Antibody design against a DUF427 domain-containing protein

A tryptophan, set in a loop between a proline and a lysine, was the most distinctive residue of the site on this target, a DUF427 domain-containing protein. The site also included a loop carrying a glutamate, a second tryptophan, and strands bearing small and aromatic side chains. All structures here were modelled, and all effects on binding were computed from those models rather than measured.

Target sequence: MGNKNSRPSAKSGGASMKSASWNGATLASSDKTEVVEGNQYFPPESLKREYLEASTTTSTCPWKGQAHYYNLKVDGKVNKDAAFYYPQPKDAAKQIKDHVAFWKGVTVK

Starting antibody Fv: VH: QVQLQESGAGLVKPSETLSLTCGVAGGSISGYSWSWIRQPPGKGLEWIGEIYPDGSTNYNPSLKSRVTISVDTSKSQFSLKLSSVTAADTAVYYCARTHYKHMDPGGFDYWGQGTLVTVSS VL: DIQMTQSPSILSASVGDRVTITCRASQSLTNVVAWYQQKPGKAPTLVIYDSTTLQSGVPSRFSGTESGTEFTLTISSLQPDDFATYYCQQTGSYPFTFGQGTKLEIK

Predicted complex (target, then binder):
């Protein structure tokens, strides 16, 4: 255990606004993201759900648990499985429960 | 930026335990996964294993019975012990950070410079 | 274990050439291949992750593709700094496995 390095690379609930965009659309914007393994995890209330489509894809992380996915749909273009989240994370990842991270060409800044 | 540095004895006798430490500077050791990778001289890369933020480990089955990886967050270090070494364990040993992603797909974004460990009598 | 088989083992090329290195997986993989560059006496450096995504700071002449069991690394116009050994790696299943390497050398 010990004194964890107190610096997650971004402030949880901090002053820095983060946004995720793809194909000209903002998918999420929040100053309350969680940073785990270098990914920005956006709170569920910050998501623009009109751009999200449920996917049947799942995958398993040894320490975070089972990931679920969304497809992104923007202006008729689809980015399959480009968003992921953990609805039932393992204990060490409970701070990102239902938070959404992006990959596959999504810009987070 | 995150910097990794391997340390430990460069010469180990057969049947003894290889012991290395990786120091992590310029970033947090907590909340990331950390790996050891080795490369025999003139050959390719072999993943040895990794330790996750919850303290659990996953080892290459080819080495599993001989490998222990541990982390000491208070010292910002993680370590490798490989028991019962033979000449086949002579290699450059690297520590590395597993960077992200949804199912550990991102590979290793930071590497130490590597340290040669020779197994010889 | 998923085997990653690289071809060719040695690739001789000139500055300005377009080169392609191929990695084949023993089973289908999606978005879980990384590519590394390694120069003599140095640690590998990440070039491509998630099969097609360029690591920050890597020149745009590098690109990656994937299709089922086949993955490629392409350098569109080879520069002197690009002569090195290249490795593919899968992160889709444990244990993580690397290809055996492709040495890209000056013709």
């Amino acid at each position: 255990m010990g004194n964890k390095n107190s610096r997650p690379s971004a402030k949880s609930g901090g002053a820095s606004m983060k946004s995720a965009s793809w194909n000209g659309a903002t998918l999420a914007s929040s100053d309350k993201t969680e940073v785990v393994e270098g990914n920005q995890y956006f709170p569920p209330e910050s998501l623009k759900r009109e751009y999200l489509e449920a996917s049947t894809t799942t995958s398993t992380c040894p320490w975070k648990g089972q990931a679920h996915y969304y497809n992104l749909k923007v202006d008729g273009k689809v980015n399959k499985d480009a968003a992921f989240y953990y609805p039932q994370p393992k204990d060490a990842a409970k701070q990102i429960k239902d938070h959404v991270a992006f990959w596959k060409g999504v810009t987070v800044k | 930026q995150v910097q990794l540095q391997e340390s430990g004895a460069g010469l180990v006798k057969p049947s003894e335990t290889l012991s290395l430490t990786c120091g992590v500077a310029g970033g947090s050791i907590s909340g990331y996964s950390w790996s050891w990778i080795r490369q025999p001289p003139g050959k390719g890369l072999e993943w040895i294993g990794e330790i996750y933020p919850d303290g659990s480990t996953n080892y290459n089955p080819s080495l599993k019975s001989r490998v222990t990886i541990s982390v000491d967050t208070s010292k910002s270090q993680f370590s490798l012990k490989l028991s019962s070494v033979t000449a086949a364990d002579t290699a450059v040993y690297y520590c590395a950070r597993t960077h992200y992603k949804h199912m550990d797909p991102g590979g290793f974004d930071y590497w130490g410079q590597g340290t040669l460990v020779t197994v010889s009598s | 274990d998923i085997q990653m088989t690289q071809s060719p083992s040695i690739l001789s090329a000139s500055v300005g050439d377009r080169v392609t290195i191929t990695c084949r997986a023993s089973q289908s993989l999606t978005n879980v291949v990384a590519w590394y560059q390694q120069k003599p006496g140095k640690a590998p450096t990440l070039v491509i992750y998630d099969s097609t995504t360029l690591q920050s700071g890597v020149p745009s002449r590098f690109s990656g593709t994937e299709s089922g069991t086949e993955f490629t690394l392409t350098i569109s116009s080879l520069q002197p700094d690009d002569f090195a050994t290249y490795y593919c790696q899968q992160t889709g299943s444990y244990p993580f496995t690397f290809g055996q390497g492709t040495k890209l050398e000056i013709k």

Antibody residues are marked HC (heavy chain) or LC (light chain), and unmarked residues belong to the target. Numbering is sequential along each chain and follows no antibody scheme.

In the starting model, HC Tyr52 and HC Pro53 lay against the loop tryptophan, Trp63, while HC Tyr52 and LC Tyr94 met its neighbour Pro62. HC Tyr32 and HC Tyr100 rested on Glu37. From CDR-H3, HC His102 reached Tyr69, Phe84 and Trp103, and HC Met103 touched Ser59. LC Asn31 and LC Asp50 also leaned on Trp103. This design was the first running best.

Round 1. The way I saw it, HC serine 28 to lysine with HC tyrosine 32 to glycine was a predicted loss for binding. Both positions lay in CDR-H1, where the serine had no lasting contact and the tyrosine pressed against Glu37. The variant could not be placed reliably on the target, so its contacts were unknown. Removing the ring and loosening the backbone was a plausible cause, but the lysine's share could not be separated.

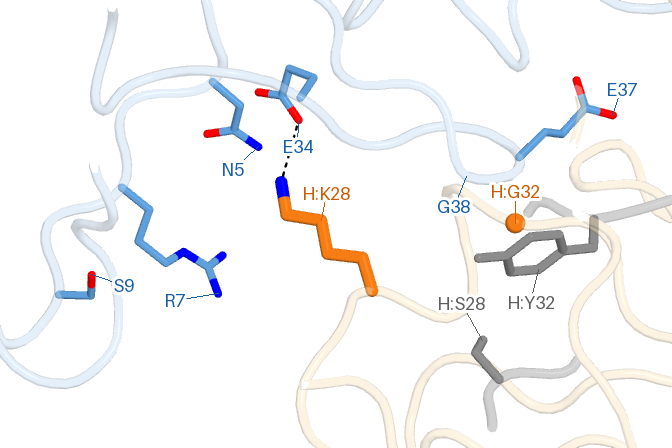
HC tyrosine 32 to glycine and HC serine 28 to lysine, with old side chains gray, new ones orange, and target residues, including Glu34, Glu37 and Gly38, blue. Only one of the repeated predictions is pictured each time, with dashes for its possible hydrogen bonds; the text follows the consensus of the predictions, so the two can differ.

Round 2. It seemed that HC proline 53 to tryptophan left predicted affinity for the target lower. The proline, in CDR-H2, had sat against Trp63, and no trustworthy pose emerged for its replacement. Proline offers a compact ring that fits well on an aromatic face, and it also restrains its own loop. A bulky indole may have spoiled either feature.

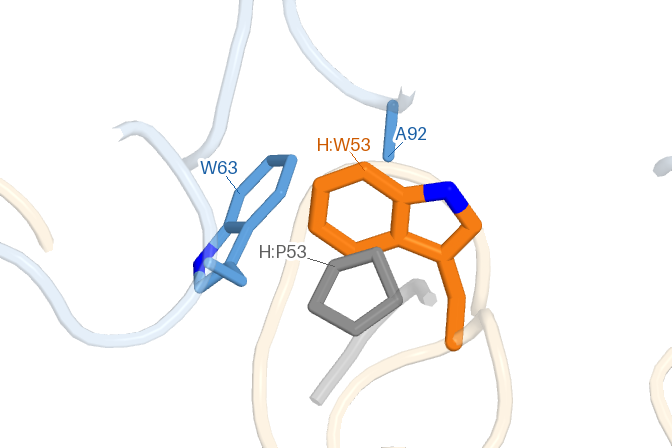
HC proline 53 to tryptophan, laid onto the earlier design's pose, with target Trp63 and Ala92.

Round 3. HC histidine 99 to arginine with HC aspartate 104 to tryptophan vs. the running best (predicted binding): advantage to the running best. In CDR-H3, the histidine had made no consistent contact and the aspartate had only grazed Cys61. The variant's placement was uncertain, and such slight earlier contacts did not explain the loss. Larger side chains and a more positive charge may have disturbed the loop.

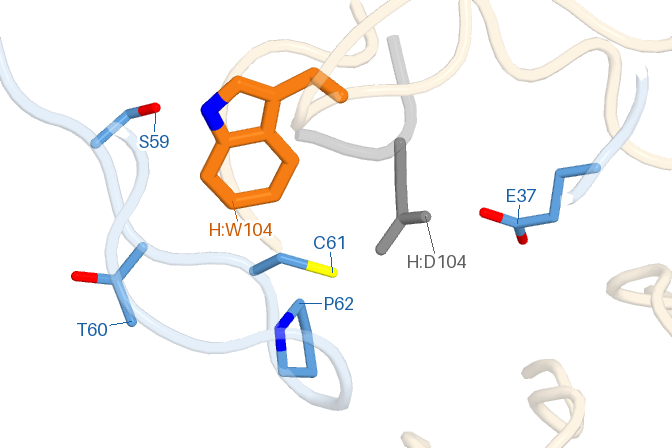
HC aspartate 104 to tryptophan, with target Glu37, Ser59, Thr60, Cys61 and Pro62.

Round 4. As I read the prediction, HC lysine 101 to serine was a non-event for binding. The CDR-H3 lysine had brushed Asn39, Phe84 and Trp103, and the serine still brushed Asn39 and Trp103. The antibody shifted, bringing HC Met103 against Cys61 while LC Asn31 lost its packing on Trp103. The long, charged side chain appeared dispensable, but the running best stayed unchanged.

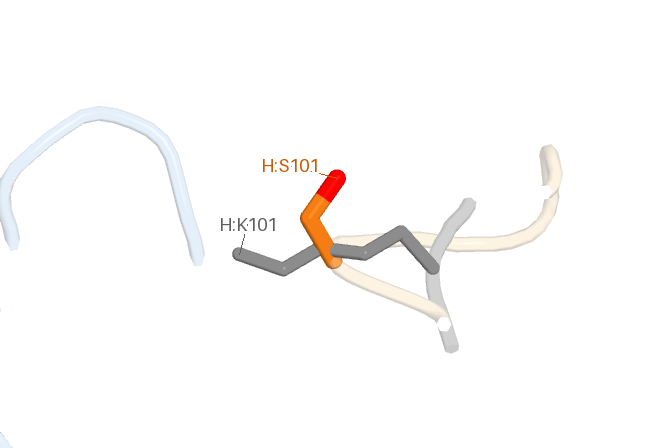
HC lysine 101 to serine, with the old binder laid onto the new pose and no target residue near enough to draw.

Round 5. It appeared that HC serine 28 to glutamine with LC asparagine 31 to glutamate left computed affinity about where it was. Neither residue at HC 28 engaged the target steadily. In CDR-L1, the asparagine's packing on Trp103 gave way to glancing contacts with Trp103 and Lys104. The glutamate formed no salt bridge with that lysine despite their opposite charges. Neither substitution was kept.

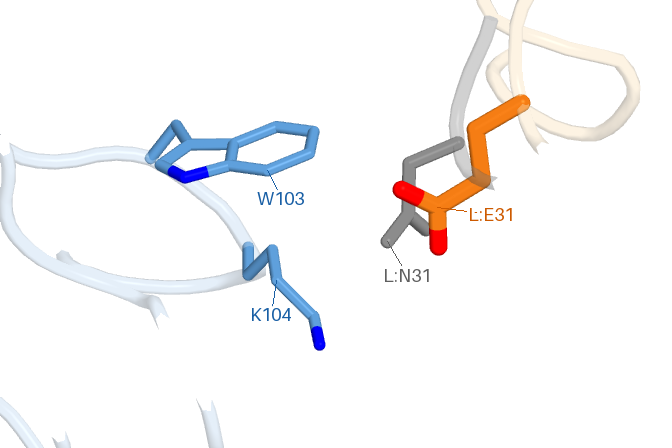
LC asparagine 31 to glutamate, with target Trp103 and Lys104.

Round 6. HC isoleucine 29 to leucine with LC aspartate 50 to tyrosine vs. the running best (modelled binding): advantage to the running best. The CDR-L2 aspartate had lain against Trp103, whereas the CDR-H1 isoleucine had no regular target partner. No dependable complex was obtained. The tyrosine may have crowded Trp103, or the leucine may have altered the support beneath CDR-H1, and the pairing left the question open.

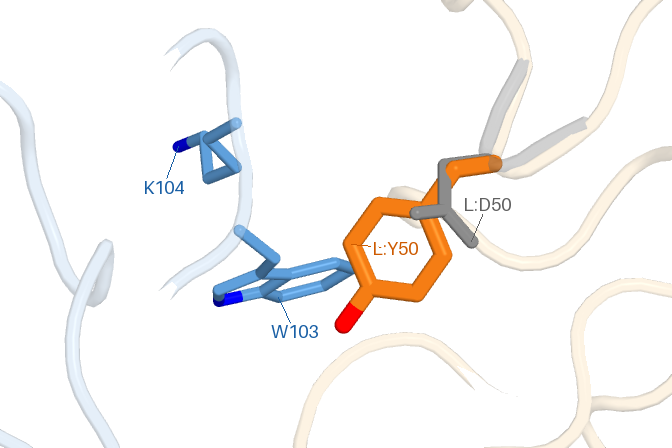
LC aspartate 50 to tyrosine, laid onto the earlier design's pose, with target Trp103 and Lys104.

Round 7. To my eye, HC methionine 103 to aspartate was a non-event for predicted binding. The methionine had simply rested on Ser59, in a target strand. The aspartate hydrogen-bonded to Ser59 and Tyr69 and packed against Tyr86. A carboxylate suits hydroxyl partners, but taking it out of water is costly, and here the new bonds may only have repaid that cost. The starting design remained the running best.

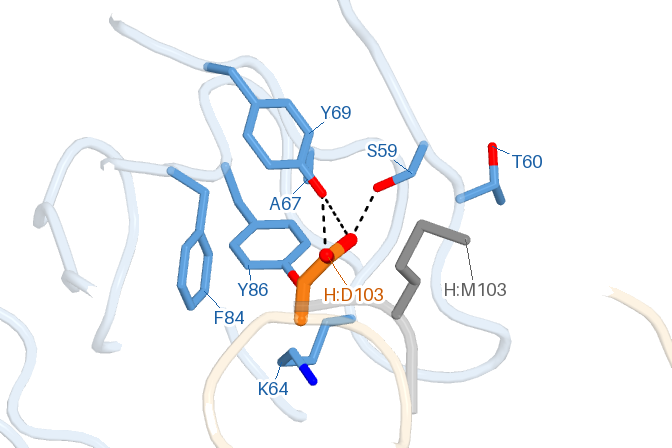
HC methionine 103 to aspartate, with target residues including Ser59, Tyr69 and Tyr86.

Round 8. It seemed that HC tyrosine 52 to leucine with HC aspartate 104 to tyrosine left expected affinity essentially unchanged. The leucine preserved the packing on Pro62 and Trp63, and the new tyrosine lay against Ser59, whereas the aspartate had just skimmed Cys61. The pose moved, adding a backbone hydrogen bond between HC Gly31 and Glu37 and a bond from HC Tyr32 to the Gly38 backbone. These additions brought no net benefit, and the pair was set aside.

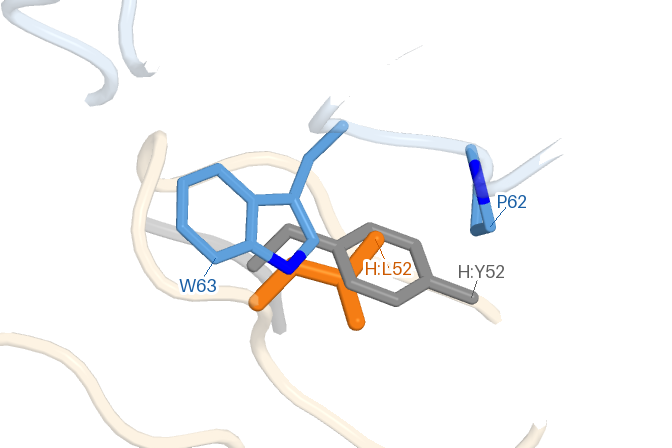
HC tyrosine 52 to leucine, with target Pro62 and Trp63.

Round 9. HC glycine 31 to methionine with HC lysine 101 to serine vs. the running best (predicted binding): advantage to the variant. The CDR-H1 glycine had scarcely reached Glu37. The methionine laid its nonpolar side chain on Val36, and its backbone hydrogen-bonded to that of Glu37. The serine again made only faint contact with Asn39 and Trp103. Because the serine alone had been neutral in round 4, the methionine was the likelier source of the gain, perhaps by adding hydrophobic contact and steadying a flexible backbone. Both were carried forward.

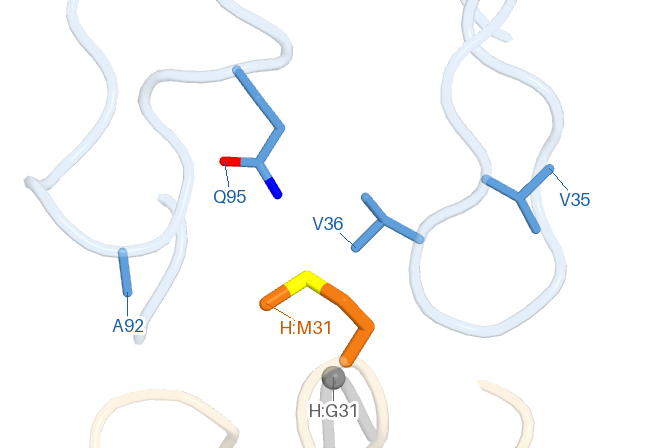
HC glycine 31 to methionine, with target Val35, Val36, Ala92 and Gln95.

Round 10. The way I saw it, HC methionine 103 to aspartate, repeated on the new running best, was a predicted gain for binding. Where the methionine had only packed against Ser59, the aspartate hydrogen-bonded to Ser59, Tyr86 and the backbone of Thr60, and nestled among Ser59, Cys61, Ala67 and Tyr86. The same substitution had tied in round 7, so its value depended on the background. I inferred that the round 9 pair let the carboxylate settle where donors satisfied it more fully. It was kept.

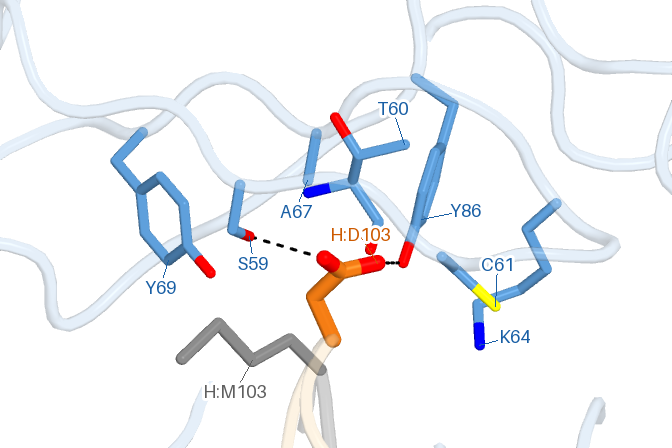
HC methionine 103 to aspartate, with target residues including Ser59, Thr60, Cys61, Ala67 and Tyr86.

Round 11. It appeared that HC tyrosine 52 to isoleucine with HC tyrosine 100 to arginine left modelled affinity lower. The isoleucine held Trp63 but let go of Pro62, and the arginine, like the tyrosine before it, merely lay against Glu37. The pose shifted, adding hydrogen bonds from HC Ser33 to Glu37 and from HC Asp104 to Tyr86, and restoring the lapsed contact of LC Tyr94 with Pro62. However, HC Asp103 lost its bonds to Ser59 and the Thr60 backbone, and HC Met31 lost a contact it had acquired with Trp63. That trade probably explained the loss, though neither substitution was isolated.

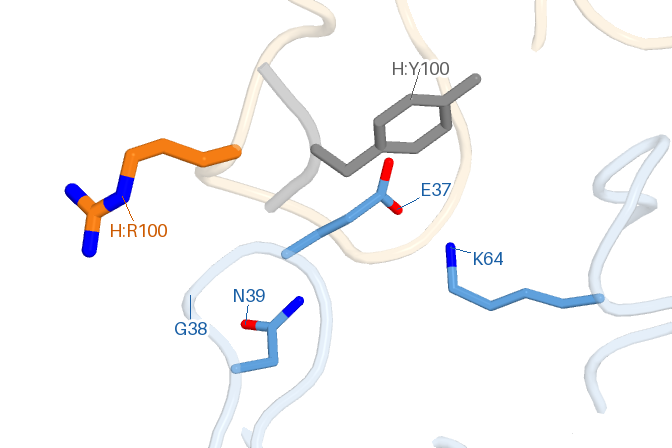
HC tyrosine 100 to arginine, with target Glu37, Gly38, Asn39 and Lys64.

Round 12. HC tyrosine 100 to arginine with LC serine 93 to glycine vs. the running best (computed binding): advantage to the variant. This time the arginine kept the packing on Glu37 and added a salt bridge to it, while its backbone hydrogen-bonded to Asn39. It also came near the like charge of Lys64. Neither residue at LC 93, in CDR-L3, held any steady contact, but the adjacent LC Tyr94 regained Pro62. The salt bridge was an attractive explanation, although the glycine may have helped indirectly. The result also cast suspicion on the isoleucine of round 11. Both substitutions entered the running best.

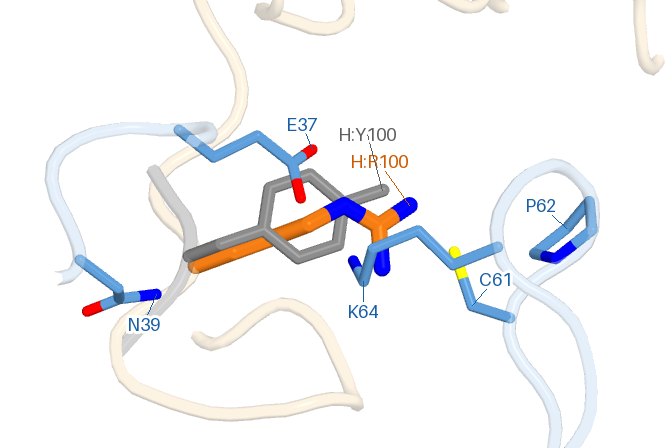
HC tyrosine 100 to arginine, with target Glu37, Asn39, Cys61, Pro62 and Lys64.

Round 13. As I read it, HC tyrosine 52 to lysine was a large predicted loss for binding. The tyrosine had covered Pro62 and Trp63, and the lysine variant found no convincing position on the target. A flexible, charged side chain was presumably a poor partner for those largely nonpolar rings, especially in a target loop that already carried Lys64.

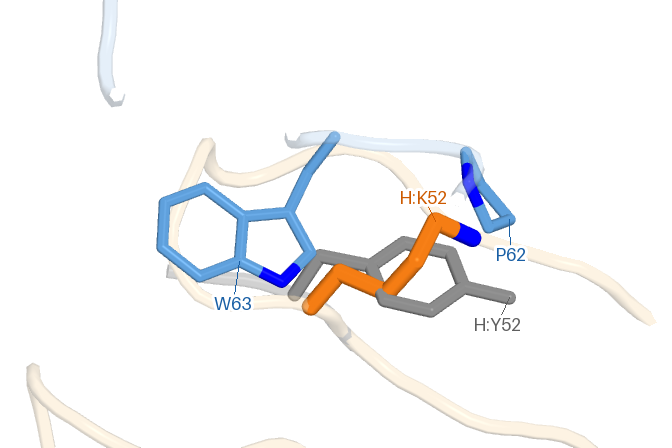
HC tyrosine 52 to lysine, laid onto the earlier design's pose, with target Pro62 and Trp63.

Round 14. It seemed that HC tyrosine 52 to histidine left predicted affinity higher. Histidine met Pro62 and Trp63 just as tyrosine had, so the contacts alone did not explain the gain. A smaller flat ring may simply have fitted better. That reading was compatible with leucine's tie and the losses with isoleucine and lysine, although both aliphatic residues had been tested alongside other substitutions. The histidine was carried forward.

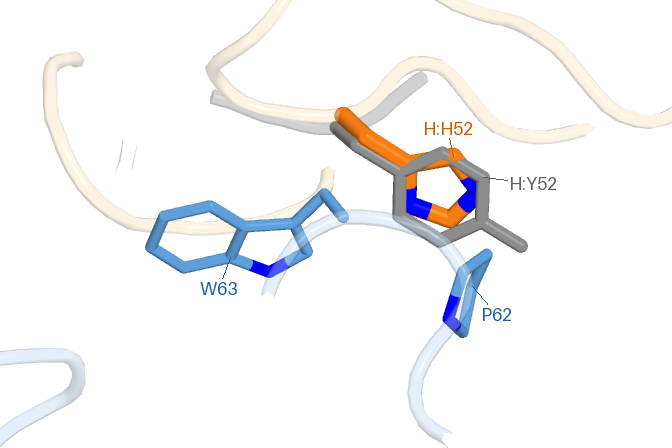
HC tyrosine 52 to histidine, with target Pro62 and Trp63.

Round 15. HC proline 53 to glycine with HC aspartate 103 to threonine vs. the running best (predicted binding): a large advantage to the running best. The proline had lain on Trp63, and the aspartate by then hydrogen-bonded to Ser59, Tyr86 and the backbones of Thr60 and Cys61. The variant had no reliable pose. Glycine removed the proline's ring and stiffness, and neutral threonine was unlikely to reproduce the carboxylate's network, but the damage could not be divided between them.

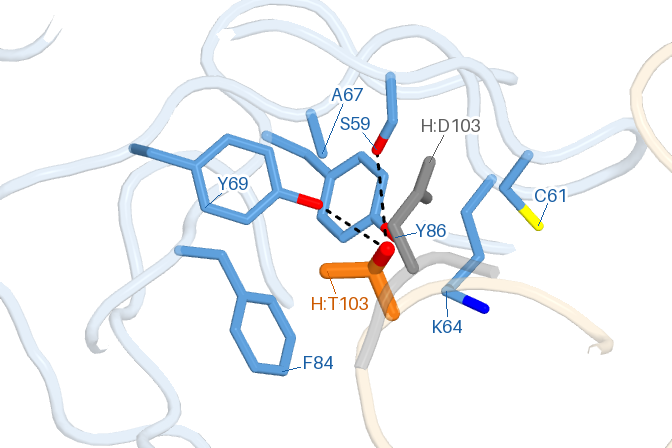
HC aspartate 103 to threonine, with target residues including Ser59, Cys61, Ala67 and Tyr86.

The overall best was the design from round 14, which had a confidently modelled interface and was predicted to bind far better than the start. It carried HC glycine 31 to methionine, HC tyrosine 52 to histidine, HC tyrosine 100 to arginine, HC lysine 101 to serine, HC methionine 103 to aspartate and LC serine 93 to glycine.

Final antibody Fv: VH: QVQLQESGAGLVKPSETLSLTCGVAGGSISMYSWSWIRQPPGKGLEWIGEIHPDGSTNYNPSLKSRVTISVDTSKSQFSLKLSSVTAADTAVYYCARTHRSHDDPGGFDYWGQGTLVTVSS VL: DIQMTQSPSILSASVGDRVTITCRASQSLTNVVAWYQQKPGKAPTLVIYDSTTLQSGVPSRFSGTESGTEFTLTISSLQPDDFATYYCQQTGGYPFTFGQGTKLEIK

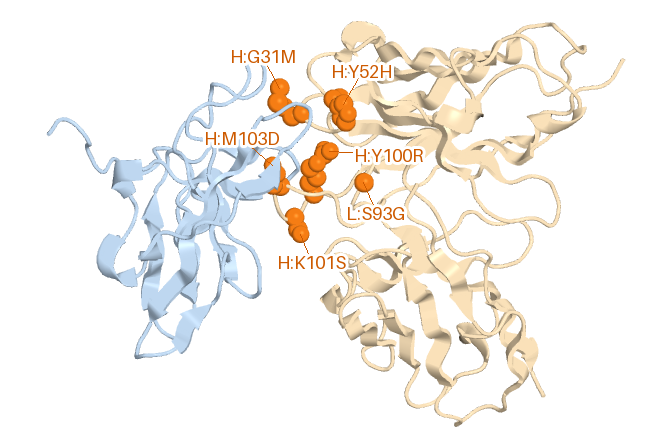
The whole final complex, with the target pale blue, the binder pale orange, and side chains that differ from the start as orange spheres.

The predictions favored an interface carried mainly by the heavy chain. At Pro62 and Trp63 they favored compact rings, HC His52 and HC Pro53, with further packing from HC Met31, HC Asp54 and LC Tyr94. Around Glu37 they favored a design with a positive partner at HC 100, a tyrosine at HC 32 bonding to the Gly38 backbone, and methionine over glycine at HC 31. Among the hydroxyls and backbone of Ser59, Thr60, Cys61 and Tyr86, they favored a short carboxylate at HC 103, though only once HC Met31 and HC Ser101 were present. HC His102 covered Phe84 and Trp103, helped at the latter by LC Asn31, but the histidine itself was never varied.

The predictions argued most directly against lysine at HC 52 and tryptophan at HC 53. On the weaker evidence of paired substitutions, they also disfavored glycine at HC 32 or HC 53, isoleucine at HC 52, threonine at HC 103, tyrosine at LC 50, and arginine at HC 99 together with tryptophan at HC 104. New contacts alone did not ensure better predicted binding, and the favored designs added polar bonds while keeping CDR-H2 packed against Pro62 and Trp63.